The target was a DUF6922 domain-containing protein from Bacteroidota.

Target sequence: MSSYFNFIDTKALDKKIRSGEFPFSQKLFWDTAVEKIDLKKNQRYIIERVLTRGFLEDFYMLLQIYTTTEIKEALLKSKELDPKTINFCSNYFNIPKQEMHASSFYN

Starting minibinder sequence: MSKAKKELVDYIREHPEYDSHLAFALLKAAENYNDEERLSKAIEVYKKYISGEIKDFDEAFEKIKEILNQ

The two are predicted to dock like this:
């Protein structure tokens, strides 16, 4: 894992993953009870919220829980991304904006 | 840890606001680049955005990308 996360307590976050505790900031998921969120079945929903509104710890957790392929697939198919998030994700994950479904709503 | 990276991390800790996008992009760039001067210029743009001197996210992001892509 990249060392640019070494300023946060990654040991505590890794332990949180292993404990089965919900790994993301609960306030990102205001519209549902977090105990009803399944990390696999709801992965696009989680990826969208974390990349749109998440804190740095949420970004770390996302990269631990999901593969790059899973994240990119969600980003390509998502209709819920705003222009700011599209710009960031295109740059960070090296995805052409025109390949992201959400970009068609803003051009 | 490079000087620019330390500066950025310290600034993020003092301003844990909602702009994780710029912080994350800069932290990743700081890991991949050795050009301290270019990184420092990009961090100054981030600071201007957080302070309100630059109000538009897209303006700040494009400036950072231009600096880092040189």

Every structure and every effect on binding described here was computed, not measured.

## Mutant 1: position 24

Binder phenylalanine 24, in helix 2, was mutated to isoleucine. Its ring had lain among target Tyr4, Phe5, Leu56, Phe59, Phe88 and Tyr92. The calculation strongly favored this mutant, which became the template, the design on which further mutations were made.

Ile24 kept all those partners except Tyr4 and Phe5. Binder Leu27 and Glu31 reached target Leu56 and Ser2, respectively, while binder Phe61 left target Phe88. A smaller hydrophobic side chain probably let the helix settle better against this nonpolar patch.

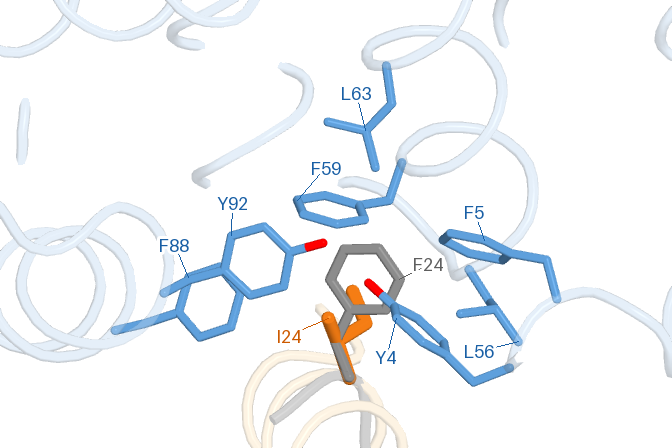
Phenylalanine 24 (gray) to isoleucine (orange), with target Tyr4, Phe5, Leu56, Phe59, Phe88 and Tyr92 in blue. The close-ups each come from a single predicted structure, whose polar contacts are dashed; some don't hold up in repeat predictions, and the text doesn't count them.

## Mutant 2: position 24

Isoleucine 24, which touched target Leu56, Phe59, Phe88 and Tyr92, was changed to leucine. This was disfavored, and the template stood. Leu24 traded target Tyr92 for Phe5. Binder Tyr18 gained a hydrogen bond to the target backbone, but binder Ser20 and Leu27 each lost some packing. Since the two isomers are equal in size, isoleucine's branching near the backbone likely fitted the site better.

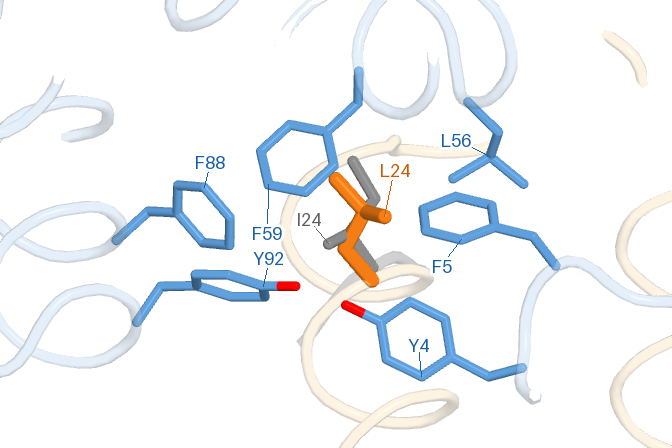
Isoleucine 24 to leucine, with target Phe5, Leu56, Phe59, Phe88 and Tyr92.

## Mutant 3: position 19

Aspartate 19, in the loop before binder helix 2, was mutated to tyrosine. It had touched target Arg53 and formed a salt bridge with target Lys84. The mutant was strongly disfavored by the calculation. No reliable binding arrangement emerged, plausibly because a bulky neutral ring could not replace a negative charge beside these basic residues.

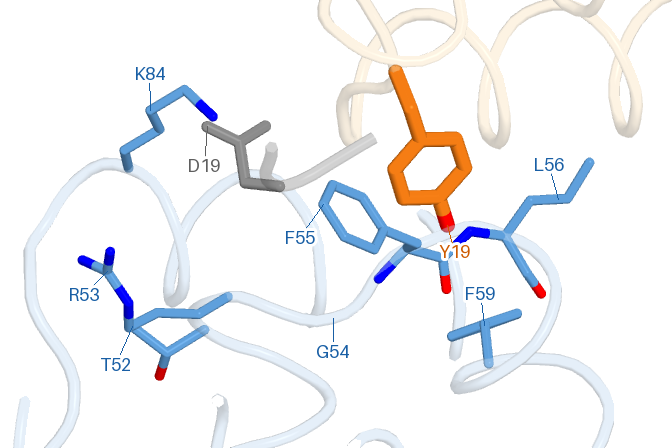
Aspartate 19 to tyrosine, overlaid on the template's pose, near target Arg53, Phe55 and Lys84.

## Mutant 4: positions 13 and 19

Arginine 13 to valine, in helix 1, was combined with aspartate 19 to tyrosine. Arg13 had rested against target Phe7 and hydrogen-bonded to its backbone, while Asp19 had paired with target Lys84. The calculation heavily disfavored the pair, and the binder's placement was uncertain. Tyr19 alone had done the same, so the effect of valine remained unknown.

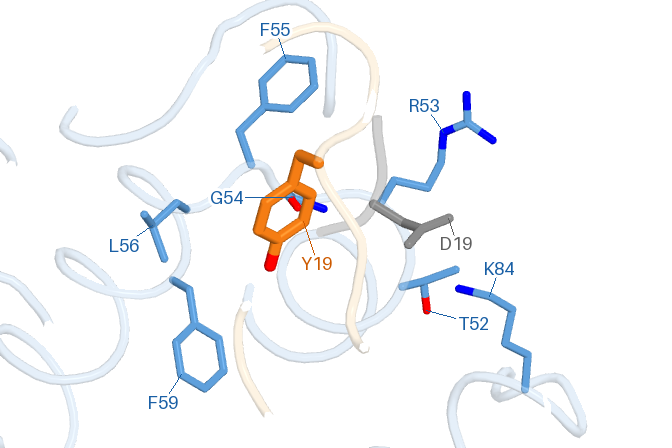
Aspartate 19 to tyrosine in the double mutant, overlaid on the template's pose, near target Arg53 and Lys84.

## Mutant 5: position 61

In helix 4, phenylalanine 61 lay against target Asn87 and Asn91 and was mutated to lysine. The change was strongly disfavored and gave no trustworthy model of the complex. A flexible, charged chain may have been a poor substitute for nonpolar bulk here.

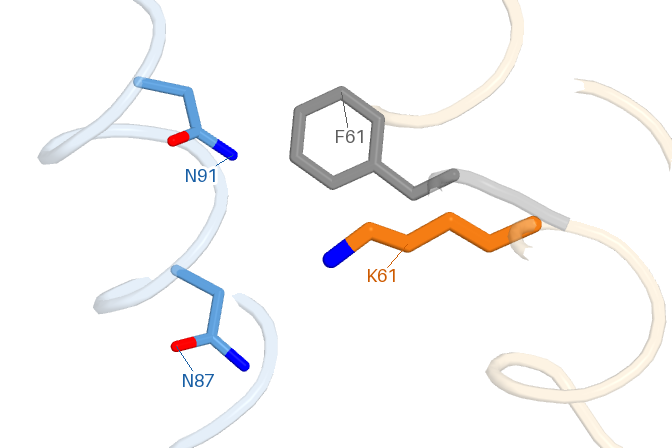
Phenylalanine 61 to lysine, with target Asn87 and Asn91.

## Mutant 6: position 57

Phenylalanine 57 to aspartate replaced a helix 4 ring that leaned on target Lys84. The calculation disfavored it by a wide margin. Asp57 still touched that lysine but formed no salt bridge. Much of a lysine side chain is hydrocarbon, which the ring probably covered better than a small carboxylate could.

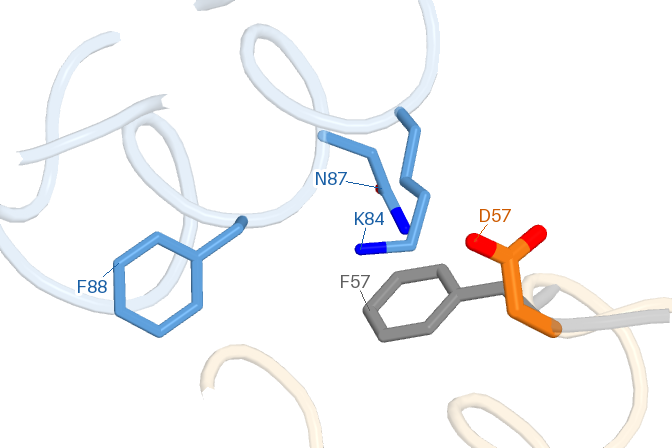
Phenylalanine 57 to aspartate, with target Lys84, Asn87 and Phe88.

## Mutant 7: positions 24 and 28

Isoleucine 24 to tyrosine came with lysine 28 to leucine, one helical turn away. Ile24 had occupied the nonpolar patch, and Lys28 had lain along target Tyr4 and Tyr92, hydrogen-bonding to the latter's backbone. This combination was strongly disfavored and could not be placed with confidence. Crowding at 24 or the missing amine at 28 could have been responsible.

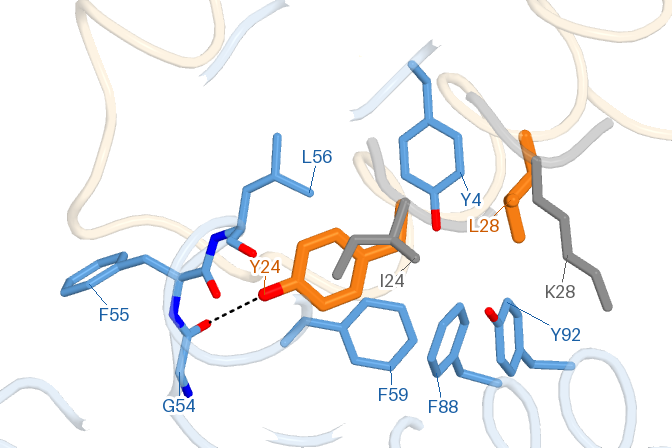
Isoleucine 24 to tyrosine and lysine 28 to leucine, with target Tyr4, Leu56, Phe59, Phe88 and Tyr92.

## Mutant 8: positions 20 and 21

Serine 20 to proline and histidine 21 to serine altered the start of helix 2. Ser20 had touched target Phe55 and hydrogen-bonded to the Leu56 backbone. His21 had contacted target Lys84, Thr85 and Phe88, with hydrogen bonds to Lys84 and the Leu51 backbone.

The calculation strongly disfavored the mutant and left its position on the target unresolved. Proline cannot donate a hydrogen bond and serine lacks histidine's reach, so either may have undone this polar network.

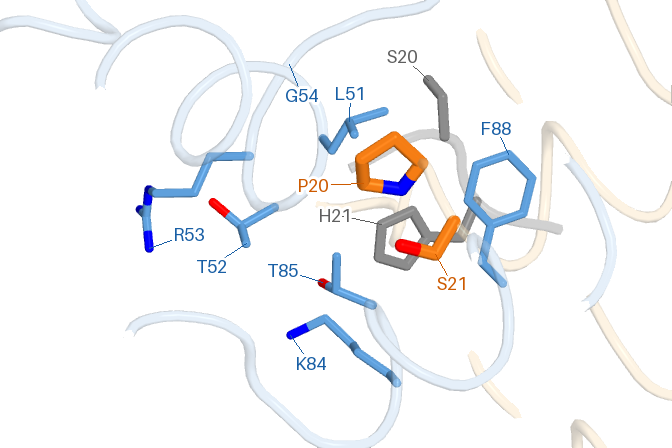
Serine 20 to proline and histidine 21 to serine, with target Leu51, Gly54, Lys84, Thr85 and Phe88.

## Mutant 9: position 28

Lysine 28, the partner of target Tyr4 and Tyr92, was mutated to tryptophan. The substitution was heavily disfavored, with no dependable pose to inspect. The rigid indole perhaps could not fit where a slender chain had reached the target backbone.

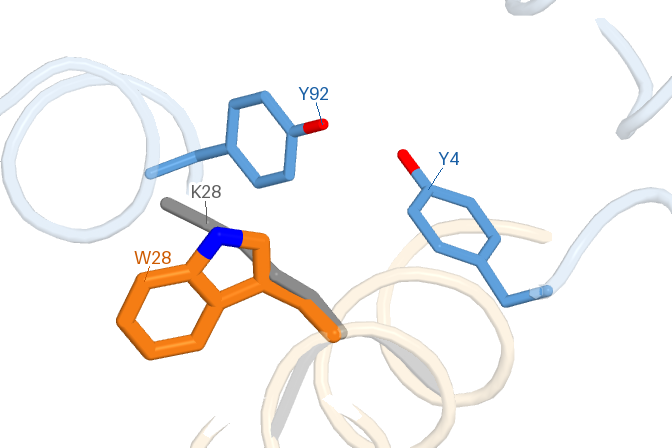
Lysine 28 to tryptophan, with target Tyr4 and Tyr92.

## Mutant 10: position 31

Glutamate 31, in helix 2, was shortened to aspartate. It had touched target Ser2 and Tyr4 and hydrogen-bonded to the side chain and backbone of Ser3. The calculation was essentially indifferent, so the template kept glutamate. Asp31 held on to target Tyr4 and bonded to its backbone instead, which may have offset the lost contacts.

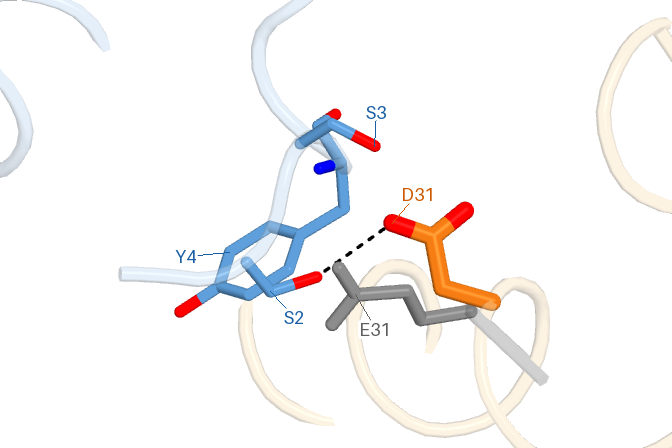
Glutamate 31 to aspartate, with target Ser2, Ser3 and Tyr4.

## Mutant 11: positions 9 and 61

Valine 9 to threonine, in helix 1, accompanied phenylalanine 61 to leucine. Val9 had touched target Phe7, and Phe61 had touched target Asn87 and Asn91. Favored by the calculation, this mutant became the template.

Thr9 stayed on target Phe7, Leu61 retained only Asn91, and binder Phe57 gained contact with target Phe88. The smaller leucine may have given that neighboring ring room, although neither mutation was tested alone.

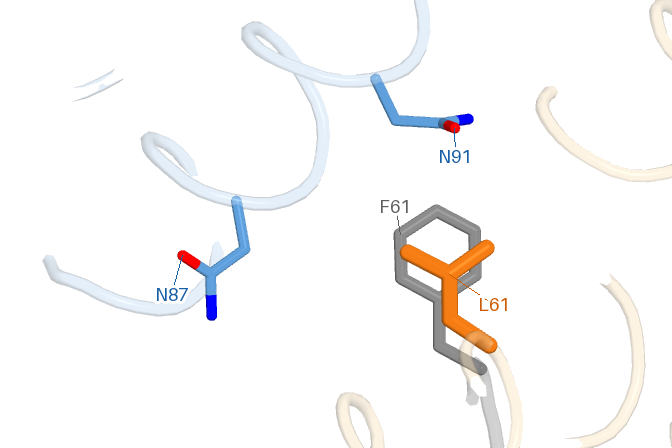
Phenylalanine 61 to leucine, with target Asn87 and Asn91.

## Mutant 12: position 25

Alanine 25, in helix 2, only grazed target Phe88 and Asn91 and was mutated to leucine. The calculation favored the change, and it joined the template. Leu25 nestled against target Phe88, Asn91 and Tyr92, apparently filling space that a methyl group had left empty. Target Asn91 also gained a hydrogen bond from binder Lys65, while its contact with binder Leu61 faded.

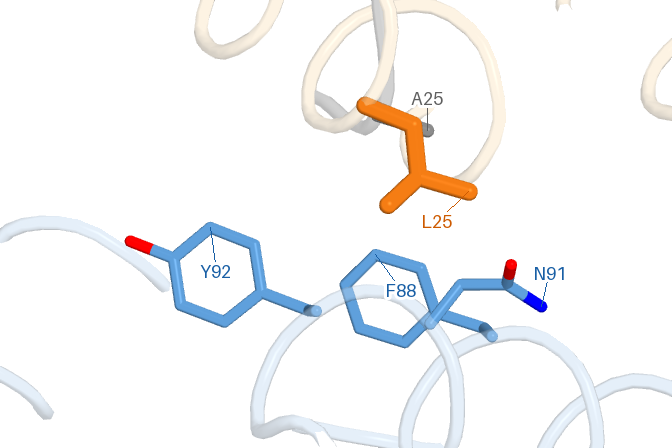
Alanine 25 to leucine, with target Phe88, Asn91 and Tyr92.

## Mutant 13: positions 19 and 31

Aspartate 19 to phenylalanine was paired with glutamate 31 to alanine. The first acid had bridged to target Lys84, and the second had engaged target Ser2, Ser3 and Tyr4. Together the mutations were strongly disfavored.

Phe19 found no lasting partner, Ala31 touched only target Tyr4, and binder His21 lost its hydrogen bond to target Lys84. Losing polar anchors at both ends of helix 2 was the likely cause, in unknown proportions.

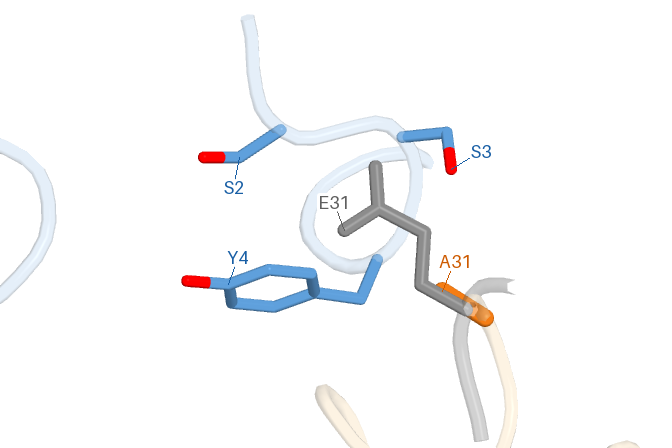
Glutamate 31 to alanine, with target Ser2, Ser3 and Tyr4.

## Mutant 14: position 61

Leucine 61, by now just brushing target Asn87 and Asn91, was mutated to glycine. The calculation strongly disfavored this. Gly61 made no persistent contact, and binder Lys65 lost its bond to target Asn91. Glycine tends to destabilize helices, so leucine may have mattered mainly as support for helix 4.

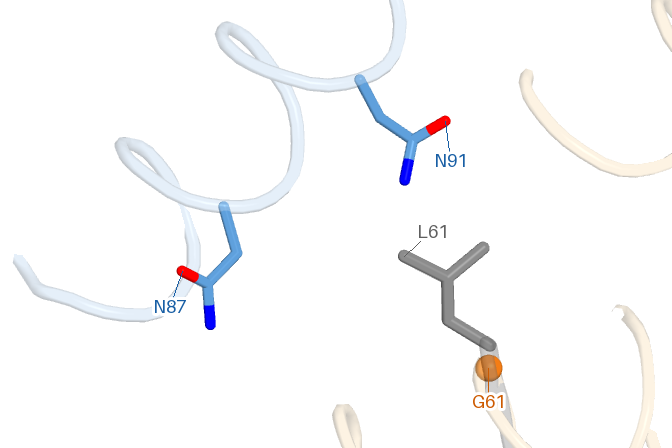
Leucine 61 to glycine, with target Asn87 and Asn91.

## Mutant 15: positions 19 and 28

Aspartate 19 to serine changed the partner of target Lys84, and lysine 28 to arginine changed that of target Tyr4 and Tyr92. The mutant was disfavored by a large margin.

Arg28 kept lysine's contacts and added a bond to the target Asn91 backbone, but Ser19 had no stable partner. Binder His21 and Glu31 each lost a hydrogen bond, and binder Leu25 left target Asn91. The missing salt bridge was a plausible cause, though arginine could have contributed.

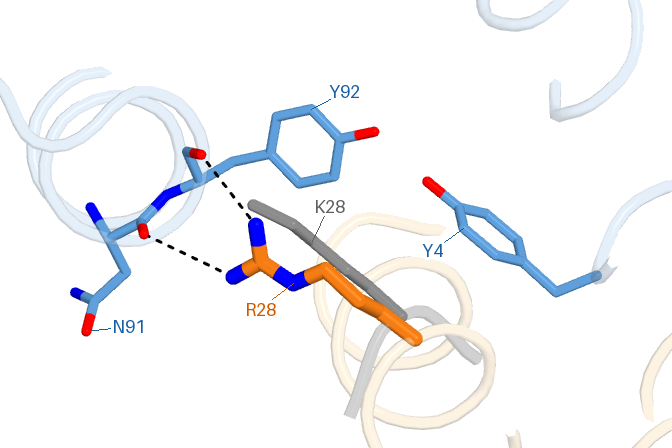
Lysine 28 to arginine, with target Tyr4, Asn91 and Tyr92.

## Mutant 16: position 25

Leucine 25, seated against target Phe88, Asn91 and Tyr92, was mutated to glutamate. The calculation heavily disfavored the swap. Glu25 kept target Phe88 and hydrogen-bonded to Asn91 but lost Tyr92, whose backbone bond to binder Lys28 also disappeared. Placing a charge against aromatic rings probably cost more than the new bond returned.

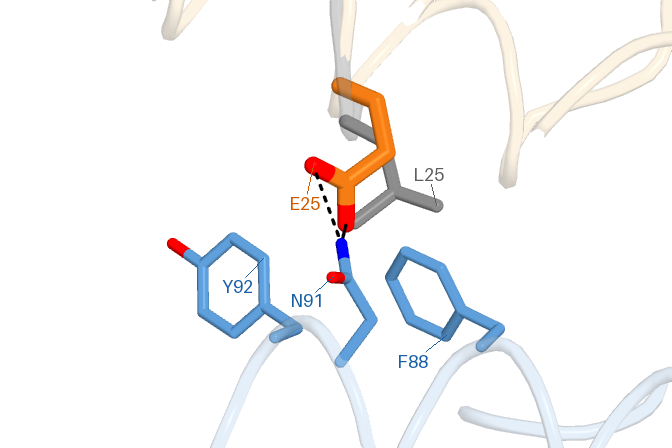
Leucine 25 to glutamate, with target Phe88, Asn91 and Tyr92.

## Mutant 17: position 57

Phenylalanine 57 to aspartate was repeated on the current template, where the ring touched target Lys84 and Asn87. It was disfavored, though less severely than before. This time Asp57 formed a salt bridge with target Lys84, which may have partly compensated for the ring's lost packing.

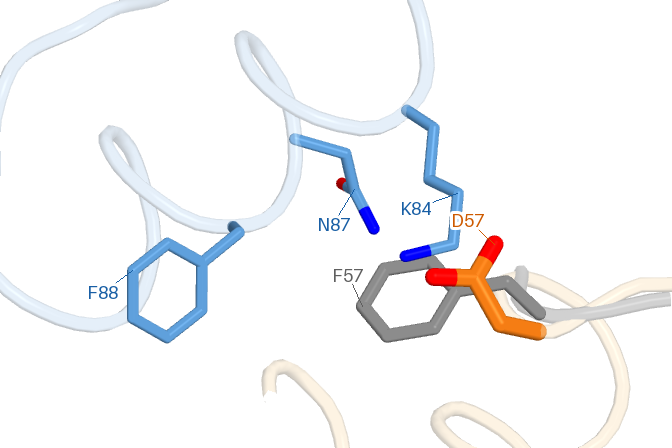
Phenylalanine 57 to aspartate, beside target Lys84, Asn87 and Phe88.

## Mutant 18: position 28

Lysine 28, which lay along target Tyr4 and Tyr92 and bonded to the Tyr92 backbone, was mutated to isoleucine. The calculation strongly disfavored it.

Ile28 touched both rings but could not make the bond. Binder Ile12, Leu25 and Glu31 also lost contacts, while binder Lys5 and Tyr18 gained some. The site seemed to need a slender chain with a hydrogen-bonding tip.

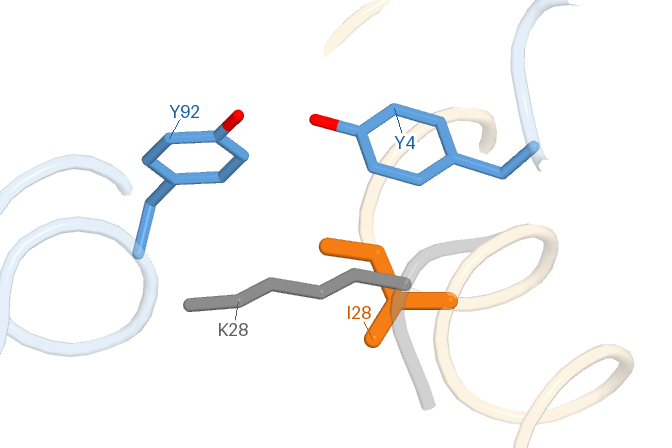
Lysine 28 to isoleucine, with target Tyr4 and Tyr92.

## Mutant 19: positions 20 and 27

Serine 20 to glutamate was combined with leucine 27 to methionine, both in helix 2. In this template Ser20 touched target Phe55 and bonded to the Gly54 backbone, while Leu27 contacted target Tyr4, Phe7 and Leu56. The pair was disfavored by the calculation.

Both new residues kept their packing partners, but Glu20 lacked the backbone bond, and binder Lys28 and Glu31 each lost a hydrogen bond. Removal of the serine hydroxyl may have been responsible, but methionine's share could not be separated.

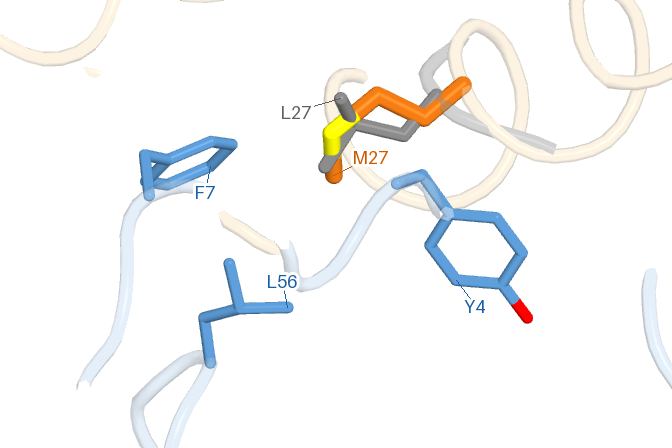
Leucine 27 to methionine, with target Tyr4, Phe7 and Leu56.

## The final design

Mutant 12 was the best overall, strongly favored by the calculation over the start and with a confidently predicted interface. It carried valine 9 to threonine, phenylalanine 24 to isoleucine, alanine 25 to leucine and phenylalanine 61 to leucine.

Final sequence: MSKAKKELTDYIREHPEYDSHLAILLLKAAENYNDEERLSKAIEVYKKYISGEIKDFDEALEKIKEILNQ

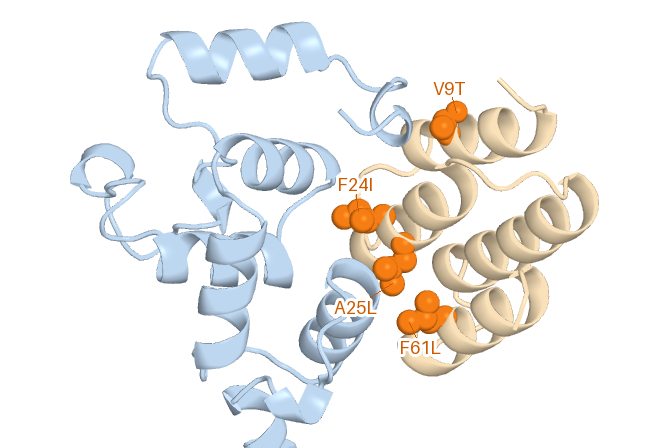
The final complex, with the target pale blue, the binder pale orange and side chains that differ from the start as orange spheres.

The predictions favored an aliphatic center on binder helix 2: Ile24 against target Leu56, Phe59, Phe88 and Tyr92, and Leu25 against target Phe88, Asn91 and Tyr92. Around it they favored polar anchors, notably binder Asp19 for target Lys84 and binder Lys28 for the target Tyr92 backbone. Binder Ser20 and His21 added backbone hydrogen bonds and Leu27 added packing, though none was varied alone. Either acid served at position 31. Helix 1 covered target Phe7, and helix 4 did best with a ring at 57 and a hydrophobic side chain at 61.

The changes to avoid, by these predictions, were replacing Asp19 or Lys28, putting an aromatic ring or leucine at 24, an acid at 25 or 57, and lysine or glycine at 61. A new hydrogen bond or salt bridge did not make up for lost nonpolar packing at 25 or 57.